# Fitting a nanobody to a helical face of a Hymenobacter STAS/SEC14 protein

A binder approaching exposed helices has to shelter their greasy side chains from water while accommodating the charged and polar groups beside them. That was the problem posed by this site on a STAS/SEC14 domain-containing protein from Hymenobacter, where leucine, alanine and valine lie among lysine, arginine and serine. The binder was a 116-residue nanobody. All structures and binding effects described here came from computation, with none measured in the laboratory.

Target sequence: MSLPFTKEITYTSSALCNVVCHPDGYLRLDWKNARATSAEVRETYQQVAAALKRYGLRKILSIHDHRQPIPLDVQKWMTDEWIPSTVLATGWAYCAVVESHQPLTRLAVKAIISVSSQQLTFHYSSAVEEGIAWLRSHN

Starting nanobody: EVQLVESGGGLVQAGGSLGLSCSASGLEEIIFMQGWYRQAPGKQREFVARIWFFGPERYADTVKGRFTISRDNAKNTVYLQMNSLKPEDTAVYYCSSWFDFEKQYWGQGTLVTVSS

Modelled complex:
């Protein structure tokens, strides 16, 4: 089915992340090099879930290349609550993750993927273009 | 070369306790995940416990409440504290370390025998 837009739509934008609906049928998360409280990070993920539901999207491209480390309580919240509930509430099935230049962010993200791999199909990518190509192969 | 060396295995009476450790050497990368597995004679290797760099911990149902996994990231060492041991816990225990989703190393194993 066609999407209701032919250009990118910025769903929300903050100092922490841009959440962008892409006309190719994925949600792009442009994580910025910013420190954030756990509450700010959780709010961003709630906006991601809302965007997936609003536009019926099944795919996320999450770009962590400059992203600061994820707070430990957010990591636990994502694996214990946010990912399971979001998968149940939406059609989310595919997540391409572009690796961070920050070693601690890479460790956190790899852990989230590893813990959550039975709920979603993940691709851990070294480059944005690779992640996009992978998402396209999973229509 | 990456080497994982288990220690702490031995003979212990049922109801007793035993602590295992696994030291990693030759590392060029950070270990994002470590685990313990065990294999009893004539059985397939089974998962026991797993721990990620920042946590969390996960346990097989058969050991929950009795076993505790922990890691010392500065020493690249993972531990398995085994309490309330049963004869069915008798096995060769293997540690494992992951540097990536498919880049995994195994130790040689350490024998734990639990006598009644």
């Amino acid at each position: 089915m066609s999407l209701p837009f032919t250009k990118e739509i910025t769903y929300t934008s903050s100092a922490l992340c841009n959440v962008v609906c892409h006309p190719d049928g994925y949600l792009r998360l442009d994580w910025k090099n910013a420190r954030a409280t756990s509450a700010e990070v959780r709010e961003t993920y709630q906006q991601v879930a809302a965007a997936l539901k609003r536009y019926g999207l099944r795919k996320i491209l999450s770009i962590h290349d400059h992203r600061q480390p994820i707070p430990l309580d957010v990591q636990k919240w994502m694996t214990d609550e946010w990912i399971p509930s979001t998968v149940l509430a939406t059609g989310w099935a595919y997540c391409a993750v572009v690796e961070s230049h920050q070693p601690l962010t890479r460790l956190a993200v790899k852990a989230i993927i590893s813990v959550s791999s039975q709920q979603l199909t993940f691709h851990y990518s070294s480059a944005v273009e690779e992640g996009i190509a992978w998402l396209r192969s999973h229509n | 070369e990456v080497q994982l060396v288990e220690s702490g295995g031995g003979l212990v009476q049922a109801g007793g306790s035993l602590g295992l450790s696994c030291s990693a050497s030759g590392l060029e990368e950070i270990i994002f995940m470590q685990g313990w597995y065990r294999q009893a004679p004539g059985k397939q290797r089974e998962f026991v416990a797993r721990i990620w760099f920042f946590g969390p911990e996960r346990y097989a149902d058969t050991v929950k409440g009795r076993f505790t996994i922990s890691r010392d990231n500065a020493k690249n060492t993972v531990y398995l504290q085994m309490n309330s041991l049963k004869p069915e816990d008798t096995a060769v225990y293997y540690c494992s370390s992951w540097f990536d989703f498919e880049k995994q190393y195994w130790g040689q194993g350490t024998l734990v025998t639990v006598s009644s």

Numbering runs sequentially along each chain and follows no antibody scheme. In the starting model, the binder's CDR1 loop placed Ile30 against target Leu107 and Phe32 against target Lys110. CDR2 covered a nonpolar stretch with Trp52, Phe53, Phe54 and Pro56, while its Arg58 formed a salt bridge to target Asp80. From CDR3, Phe101 rested on target Lys110, Ile113, Ser114 and Tyr124.

Each step made substitutions in the best design so far and was judged against it.

## Step 1: Trp52Phe + Arg58Trp

Trp52Phe + Arg58Trp left the nanobody a weaker binder in the prediction. In CDR2, Trp52 had covered target Ala111, Ser114 and Val115 and hydrogen-bonded to the serine. Phenylalanine cannot make that bond, and tryptophan cannot replace the salt bridge from Arg58 to target Asp80. The variant had no reliable bound structure, so the cause remained uncertain, and the starting design was kept.

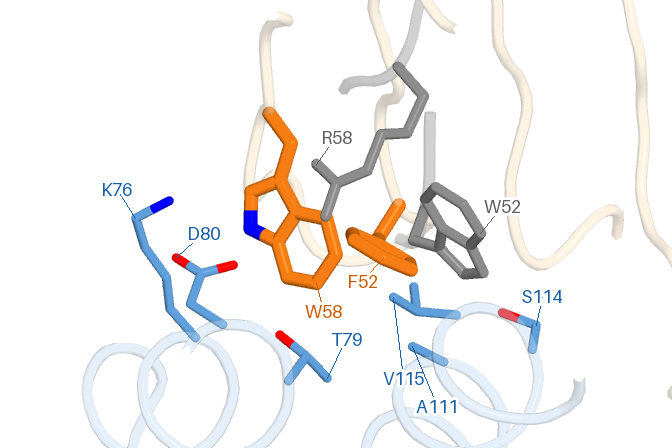
Trp52Phe + Arg58Trp near target Asp80, Ala111, Ser114 and Val115, with old side chains gray, new ones orange and target residues blue. These views use one predicted model apiece and draw its polar contacts as dashes; the text goes by what most predictions agree on, which may be fewer bonds.

## Step 2: Pro56Leu + Asp100Glu

The Pro56Leu + Asp100Glu variant's predicted grip on the target was far tighter than before. In CDR2, Pro56 had rested on target Val115, whereas leucine reached Leu72, Gln75, Lys76 and Ala111. In CDR3, Asp100 had only grazed target Lys110. Glutamate, one methylene longer, formed salt bridges with both Arg106 and Lys110 and lay against Leu107.

The binder's aromatic rings shifted too. Phe32 gained target Ala111, Phe53 gained Leu104, Phe54 traded Leu72 for Gln75, and Phe101 left Lys110 and Ile113. Broader nonpolar burial and better charge pairing could each have helped, and both substitutions were carried forward.

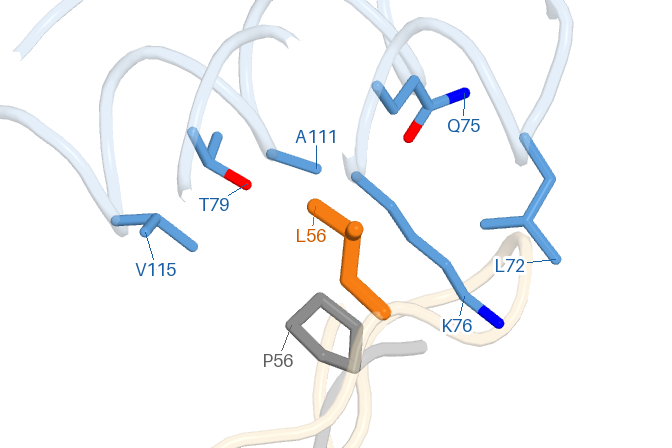
Pro56Leu among target Leu72, Gln75, Lys76, Ala111 and Val115.

## Step 3: Gly55Phe + Leu56Thr

Predicted affinity decreased sharply following Gly55Phe + Leu56Thr, and no convincing complex emerged. The binder's Gly55 had sat at the fringe of target Leu72 and Lys76. Glycine permits backbone turns that other residues resist, so phenylalanine may have strained CDR2. Threonine, shorter and more polar than leucine, may also have covered less of the neighboring helices. The pair was discarded.

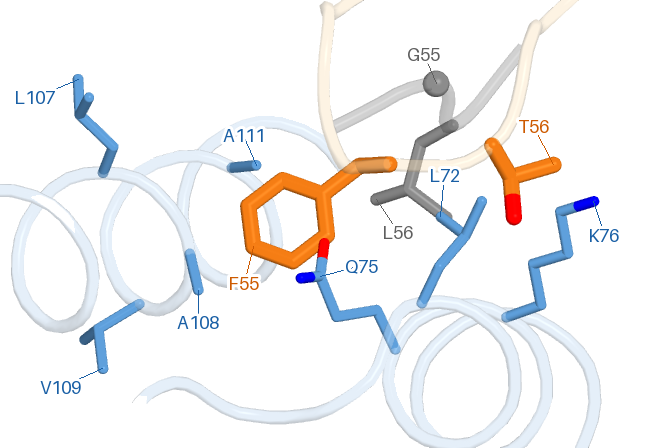
Gly55Phe + Leu56Thr laid onto the earlier design's pose, near target Leu72, Gln75, Lys76 and Ala111.

## Step 4: Trp52Phe + Arg58Gln

The Trp52Phe + Arg58Gln variant was predicted to engage the target more strongly than the best design so far. The binder's Phe52 still covered target Ala111, Ser114 and Val115, though without tryptophan's hydrogen bond. Gln58 gave up arginine's hydrogen bond to target Thr79 and salt bridge to Asp80, settling against Val115 instead.

Nearby, binder Arg50 gained a hydrogen bond to the backbone of target Ser114, binder Leu56 exchanged Leu72 for Val115, and binder Phe54 lost Gln75. Exposed polar bonds compete with water, which may explain why they could be traded for packing around Val115. Both substitutions were kept. Trp52Phe had also appeared in step 1, with a different partner and background, so its own contribution was unresolved.

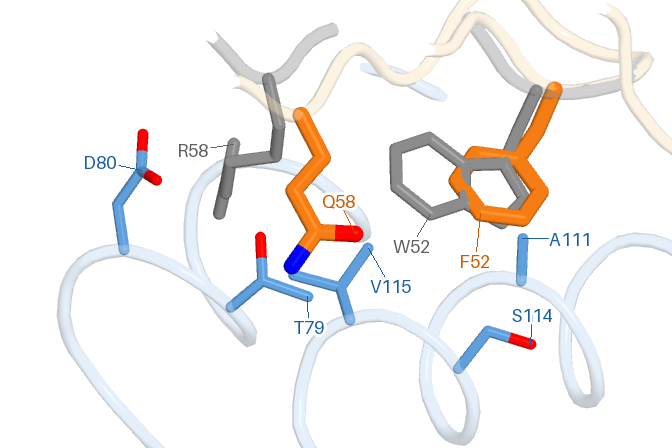
Trp52Phe + Arg58Gln beside target Thr79, Asp80, Ala111, Ser114 and Val115.

## Step 5: Ile30Leu + Phe32Leu

Ile30Leu + Phe32Leu greatly diminished predicted binding. In CDR1, Ile30 had by now only brushed target Leu107, while Phe32 spanned Leu107, Lys110 and Ala111. Leucine preserves the greasy character of phenylalanine but lacks its broad, flat face, making position 32 the likelier source of trouble. The variant could not be placed reliably and was dropped.

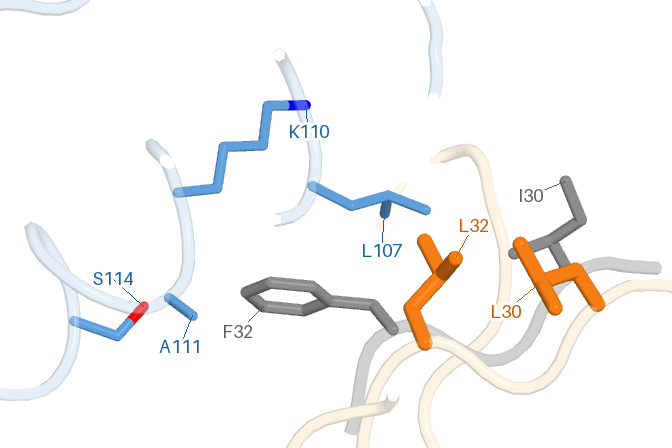
Ile30Leu + Phe32Leu laid onto the earlier design's pose, beside target Leu107, Lys110 and Ala111.

## Step 6: Phe32Leu + Phe53Tyr

Phe32Leu + Phe53Tyr made the nanobody a much weaker predicted binder, again without a dependable bound structure. Besides removing the CDR1 ring, it added a hydroxyl to CDR2's Phe53, which had lain on target Leu104 and Leu107. Leucine side chains offer a hydroxyl no bonding partner. Either substitution could have done the damage, and neither was kept.

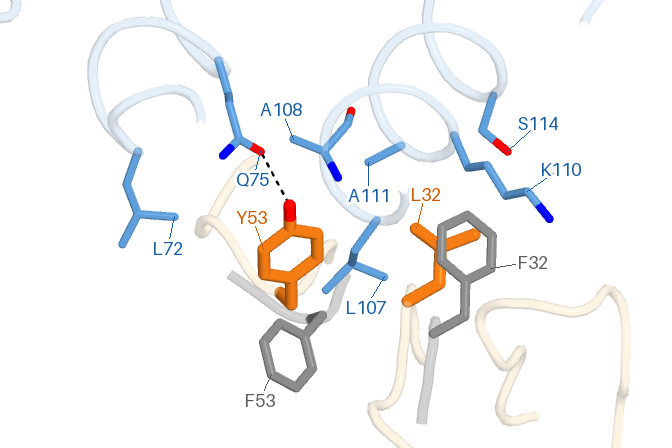
Phe32Leu + Phe53Tyr near target Leu107, Ala108, Lys110 and Ala111.

## Step 7: Gly55Leu + Leu56Asp

With Gly55Leu + Leu56Asp, the modelled grip was far looser than before, and the binder found no well-defined position. Its Leu56 had nestled among target Gln75, Lys76, Ala111 and Val115. Aspartate might seem a good partner for that lysine, but it would bring a charge into largely nonpolar packing. As in step 3, the loop also lost its glycine, so the two effects could not be separated. The variant was set aside.

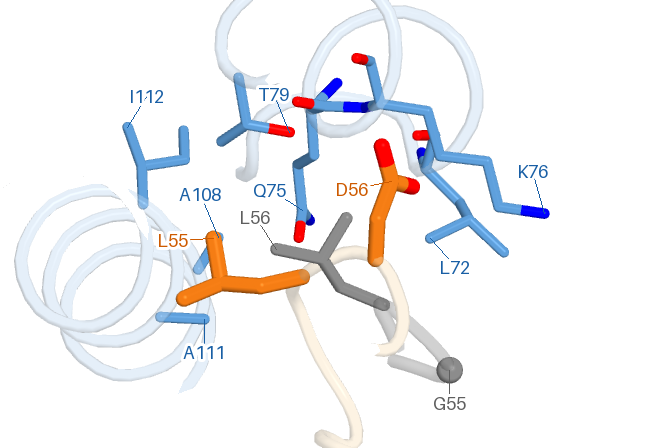
Gly55Leu + Leu56Asp laid onto the earlier design's pose, near target Leu72, Gln75, Lys76 and Ala111.

## Step 8: Phe52Ser + Phe53Tyr

Computed affinity fell steeply following Phe52Ser + Phe53Tyr. Where the binder's Phe52 had covered target Ala111, Ser114 and Val115, serine scarcely reached Ala111. Binder Tyr53 held on to target Leu107 but lost Leu104. A new hydrogen bond from binder Arg50 to target Ser114 apparently could not make up for the uncovered nonpolar surface. Both phenylalanines stayed.

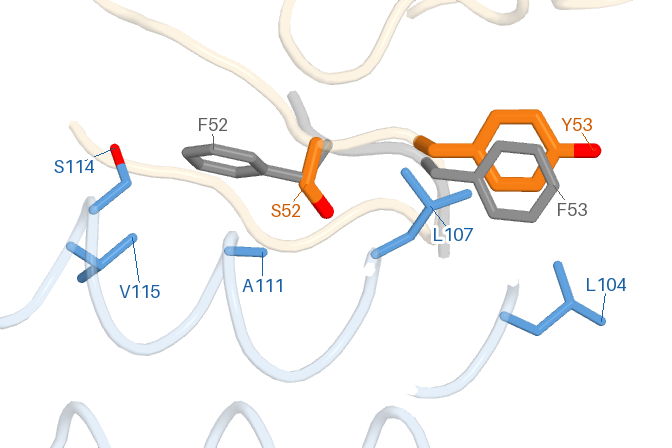
Phe52Ser + Phe53Tyr facing target Leu104, Leu107, Ala111, Ser114 and Val115.

## Step 9: Leu56Tyr + Gln58Val

The Leu56Tyr + Gln58Val variant was predicted to engage the target far less strongly than the best design so far. Both original CDR2 residues had touched target Val115, with Leu56 also reaching Gln75, Lys76 and Ala111. A rigid tyrosine may have been too large for that space, and valine lacks the reach of glutamine. With no trustworthy complex, these remained guesses, and the pair was rejected.

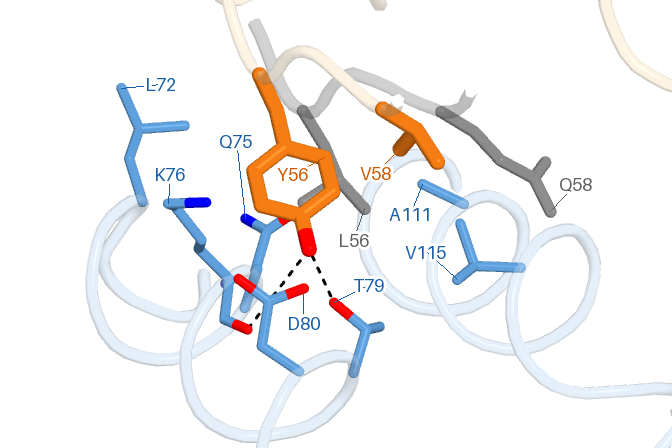
Leu56Tyr + Gln58Val near target Gln75, Lys76, Ala111 and Val115.

## Step 10: Phe32Ser + Phe54Ile

Predicted binding was greatly diminished by Phe32Ser + Phe54Ile, and the nanobody docked differently. Its Phe32 had lain on target Leu107, Lys110 and Ala111, but Ser32 sat by Leu72. Its Phe54 had covered target Leu104 and Ala108, but Ile54 met Gln75, Ala111, Ile112 and Val115. These new contacts belonged to a displaced binder, suggesting that one or both rings had helped set its orientation. The variant was not carried forward.

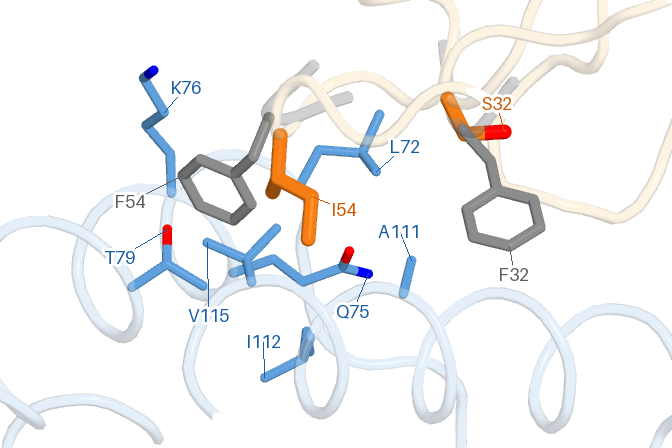
Phe32Ser + Phe54Ile, with the old binder laid onto the new pose, near target Leu72, Gln75, Ala111, Ile112 and Val115.

## Step 11: Phe54Tyr + Glu100Asp

Phe54Tyr + Glu100Asp left a far weaker binder by prediction, with no credible docking. Tyrosine brought a hydroxyl to the binder ring that had covered target Leu104 and Ala108. Aspartate kept the negative charge at binder position 100 but shortened the side chain that had bridged to target Arg106 and Lys110. Its poor reach in the starting design suggested that length mattered, though the tyrosine could equally have been responsible. Neither was adopted.

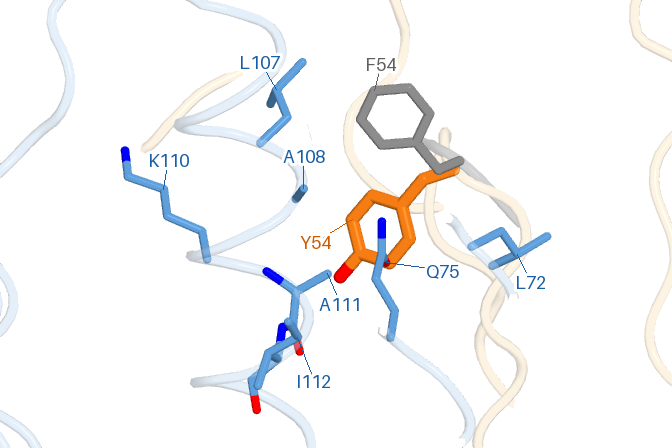
Phe54Tyr laid onto the earlier design's pose, near target Leu72, Leu107, Ala108 and Ala111.

## Step 12: Ile30Leu + Glu102Asn

The predicted grip of the Ile30Leu + Glu102Asn variant was tighter than before. In CDR1, Leu30 settled against target Leu107, which isoleucine had only skimmed. Leucine branches farther from the backbone, which may have put its methyl groups within reach. In CDR3, neither Glu102 nor Asn102 made lasting contact with the target, although removing a charge could have helped indirectly. Both substitutions were kept, and the tolerance of Leu30 cast further suspicion on Phe32Leu in step 5.

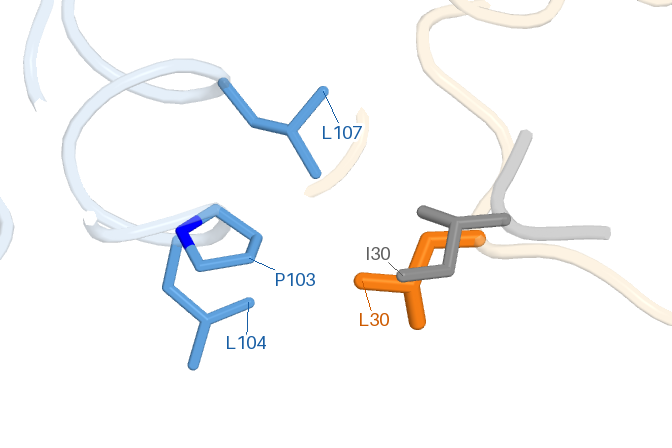
Ile30Leu beside target Pro103, Leu104 and Leu107.

## Step 13: Phe32Leu + Gln34Ser

Modelled affinity dropped a long way following Phe32Leu + Gln34Ser, and the binding position became uncertain. The binder's Phe32 had been lying across target Leu107 and Lys110, whose long hydrocarbon stem can pack against a ring. Binder Gln34 had no consistent target contact, though it may have supported CDR1 internally. The pair was discarded.

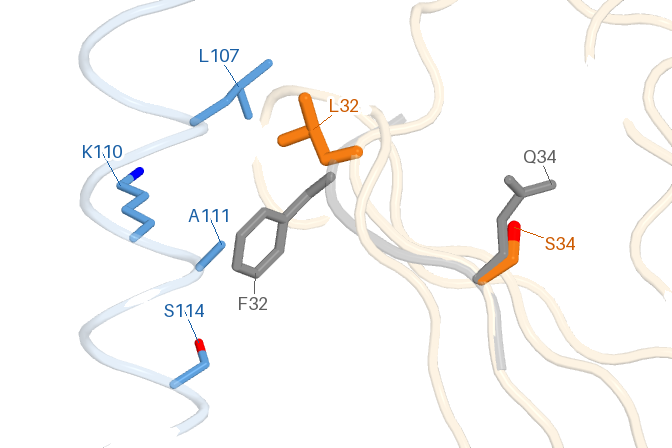
Phe32Leu + Gln34Ser laid onto the earlier design's pose, near target Leu107, Lys110 and Ser114.

## Step 14: Phe32Tyr + Gly55Arg

The Phe32Tyr + Gly55Arg variant engaged the target much less strongly in the prediction than the best design so far did. Binder Tyr32 retained the packing on target Leu107 and Lys110 and added hydrogen bonds to the Lys110 backbone and Ser114. Binder Arg55, like the glycine, hardly met target Leu72.

Elsewhere, binder Leu56 slid from target Gln75 and Val115 toward Leu72, and binder Glu100 lost its packing against target Arg106. Replacing the glycine may have disturbed CDR2, but the contacts did not fully explain so large a loss. Extra hydrogen bonds were no guarantee of improvement, and the variant was dropped.

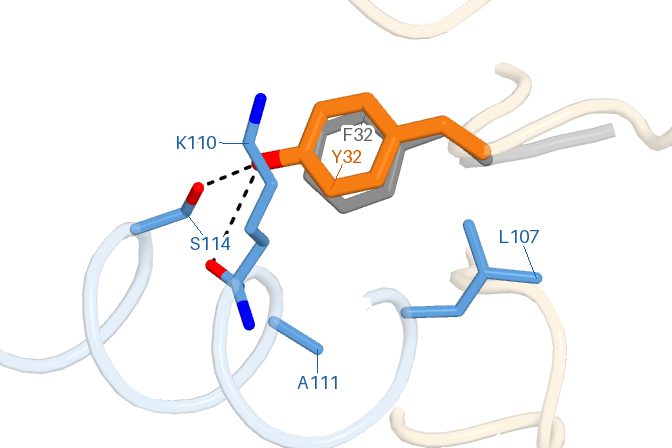
Phe32Tyr against target Leu107, Lys110, Ala111 and Ser114.

## Step 15: Phe32Leu + Glu57Thr

Phe32Leu + Glu57Thr severely reduced expected binding and yielded no dependable complex. CDR2's Glu57 had made no persistent target contact, so the visible loss was again the binder's ring over target Leu107 and Lys110. Phe32Leu was never tried alone, but it fared badly with every partner, making it the probable common cause. The pair was not kept.

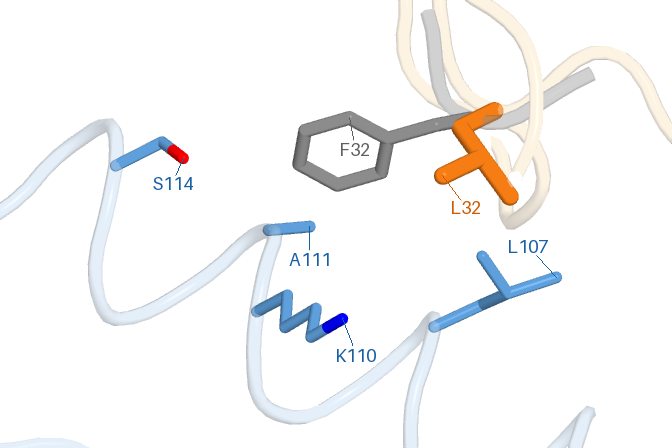
Phe32Leu laid onto the earlier design's pose, beside target Leu107, Lys110 and Ala111.

## The final design

The best design overall came from step 12 and carried Ile30Leu + Trp52Phe + Pro56Leu + Arg58Gln + Asp100Glu + Glu102Asn. It was predicted to bind far more strongly than the starting nanobody, with a confidently modelled interface.

Final nanobody: EVQLVESGGGLVQAGGSLGLSCSASGLEELIFMQGWYRQAPGKQREFVARIFFFGLEQYADTVKGRFTISRDNAKNTVYLQMNSLKPEDTAVYYCSSWFEFNKQYWGQGTLVTVSS

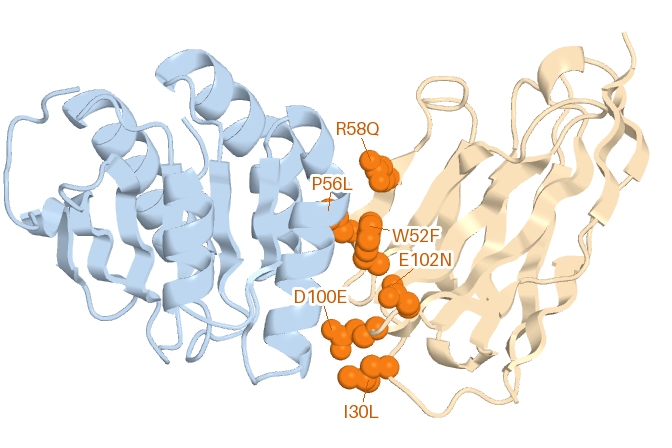
The whole final complex, with the target pale blue, the binder pale orange and side chains that differ from the start as orange spheres.

## What this target wants from a binder

The predictions favored nonpolar cover along the target helix from Leu104 to Val115. Binder Leu30, Phe32 and Phe53 gathered around target Leu107, with Phe32 also on Lys110. Binder Phe54 covered target Pro69, Leu104 and Ala108, and binder Phe52 covered Ala111, Ser114 and Val115. A leucine at binder position 56 linked target Ala111 and Val115 to Gln75 and Lys76.

Around this core, the favored design used binder Glu100 to reach target Arg106 and Lys110, binder Arg50 to hydrogen-bond to the Ser114 backbone, and binder Gln58 to rest on Val115. A salt bridge to target Asp80 appeared dispensable.

The predictions disfavored variants that shrank the binder's rings to leucine, isoleucine or serine, added hydroxyls at positions 32, 53 or 54, replaced Gly55, put polar or bulky residues at 56, or shortened Glu100. Because substitutions always came in pairs, these preferences were inferences, with the most repeated support for keeping a ring at binder position 32.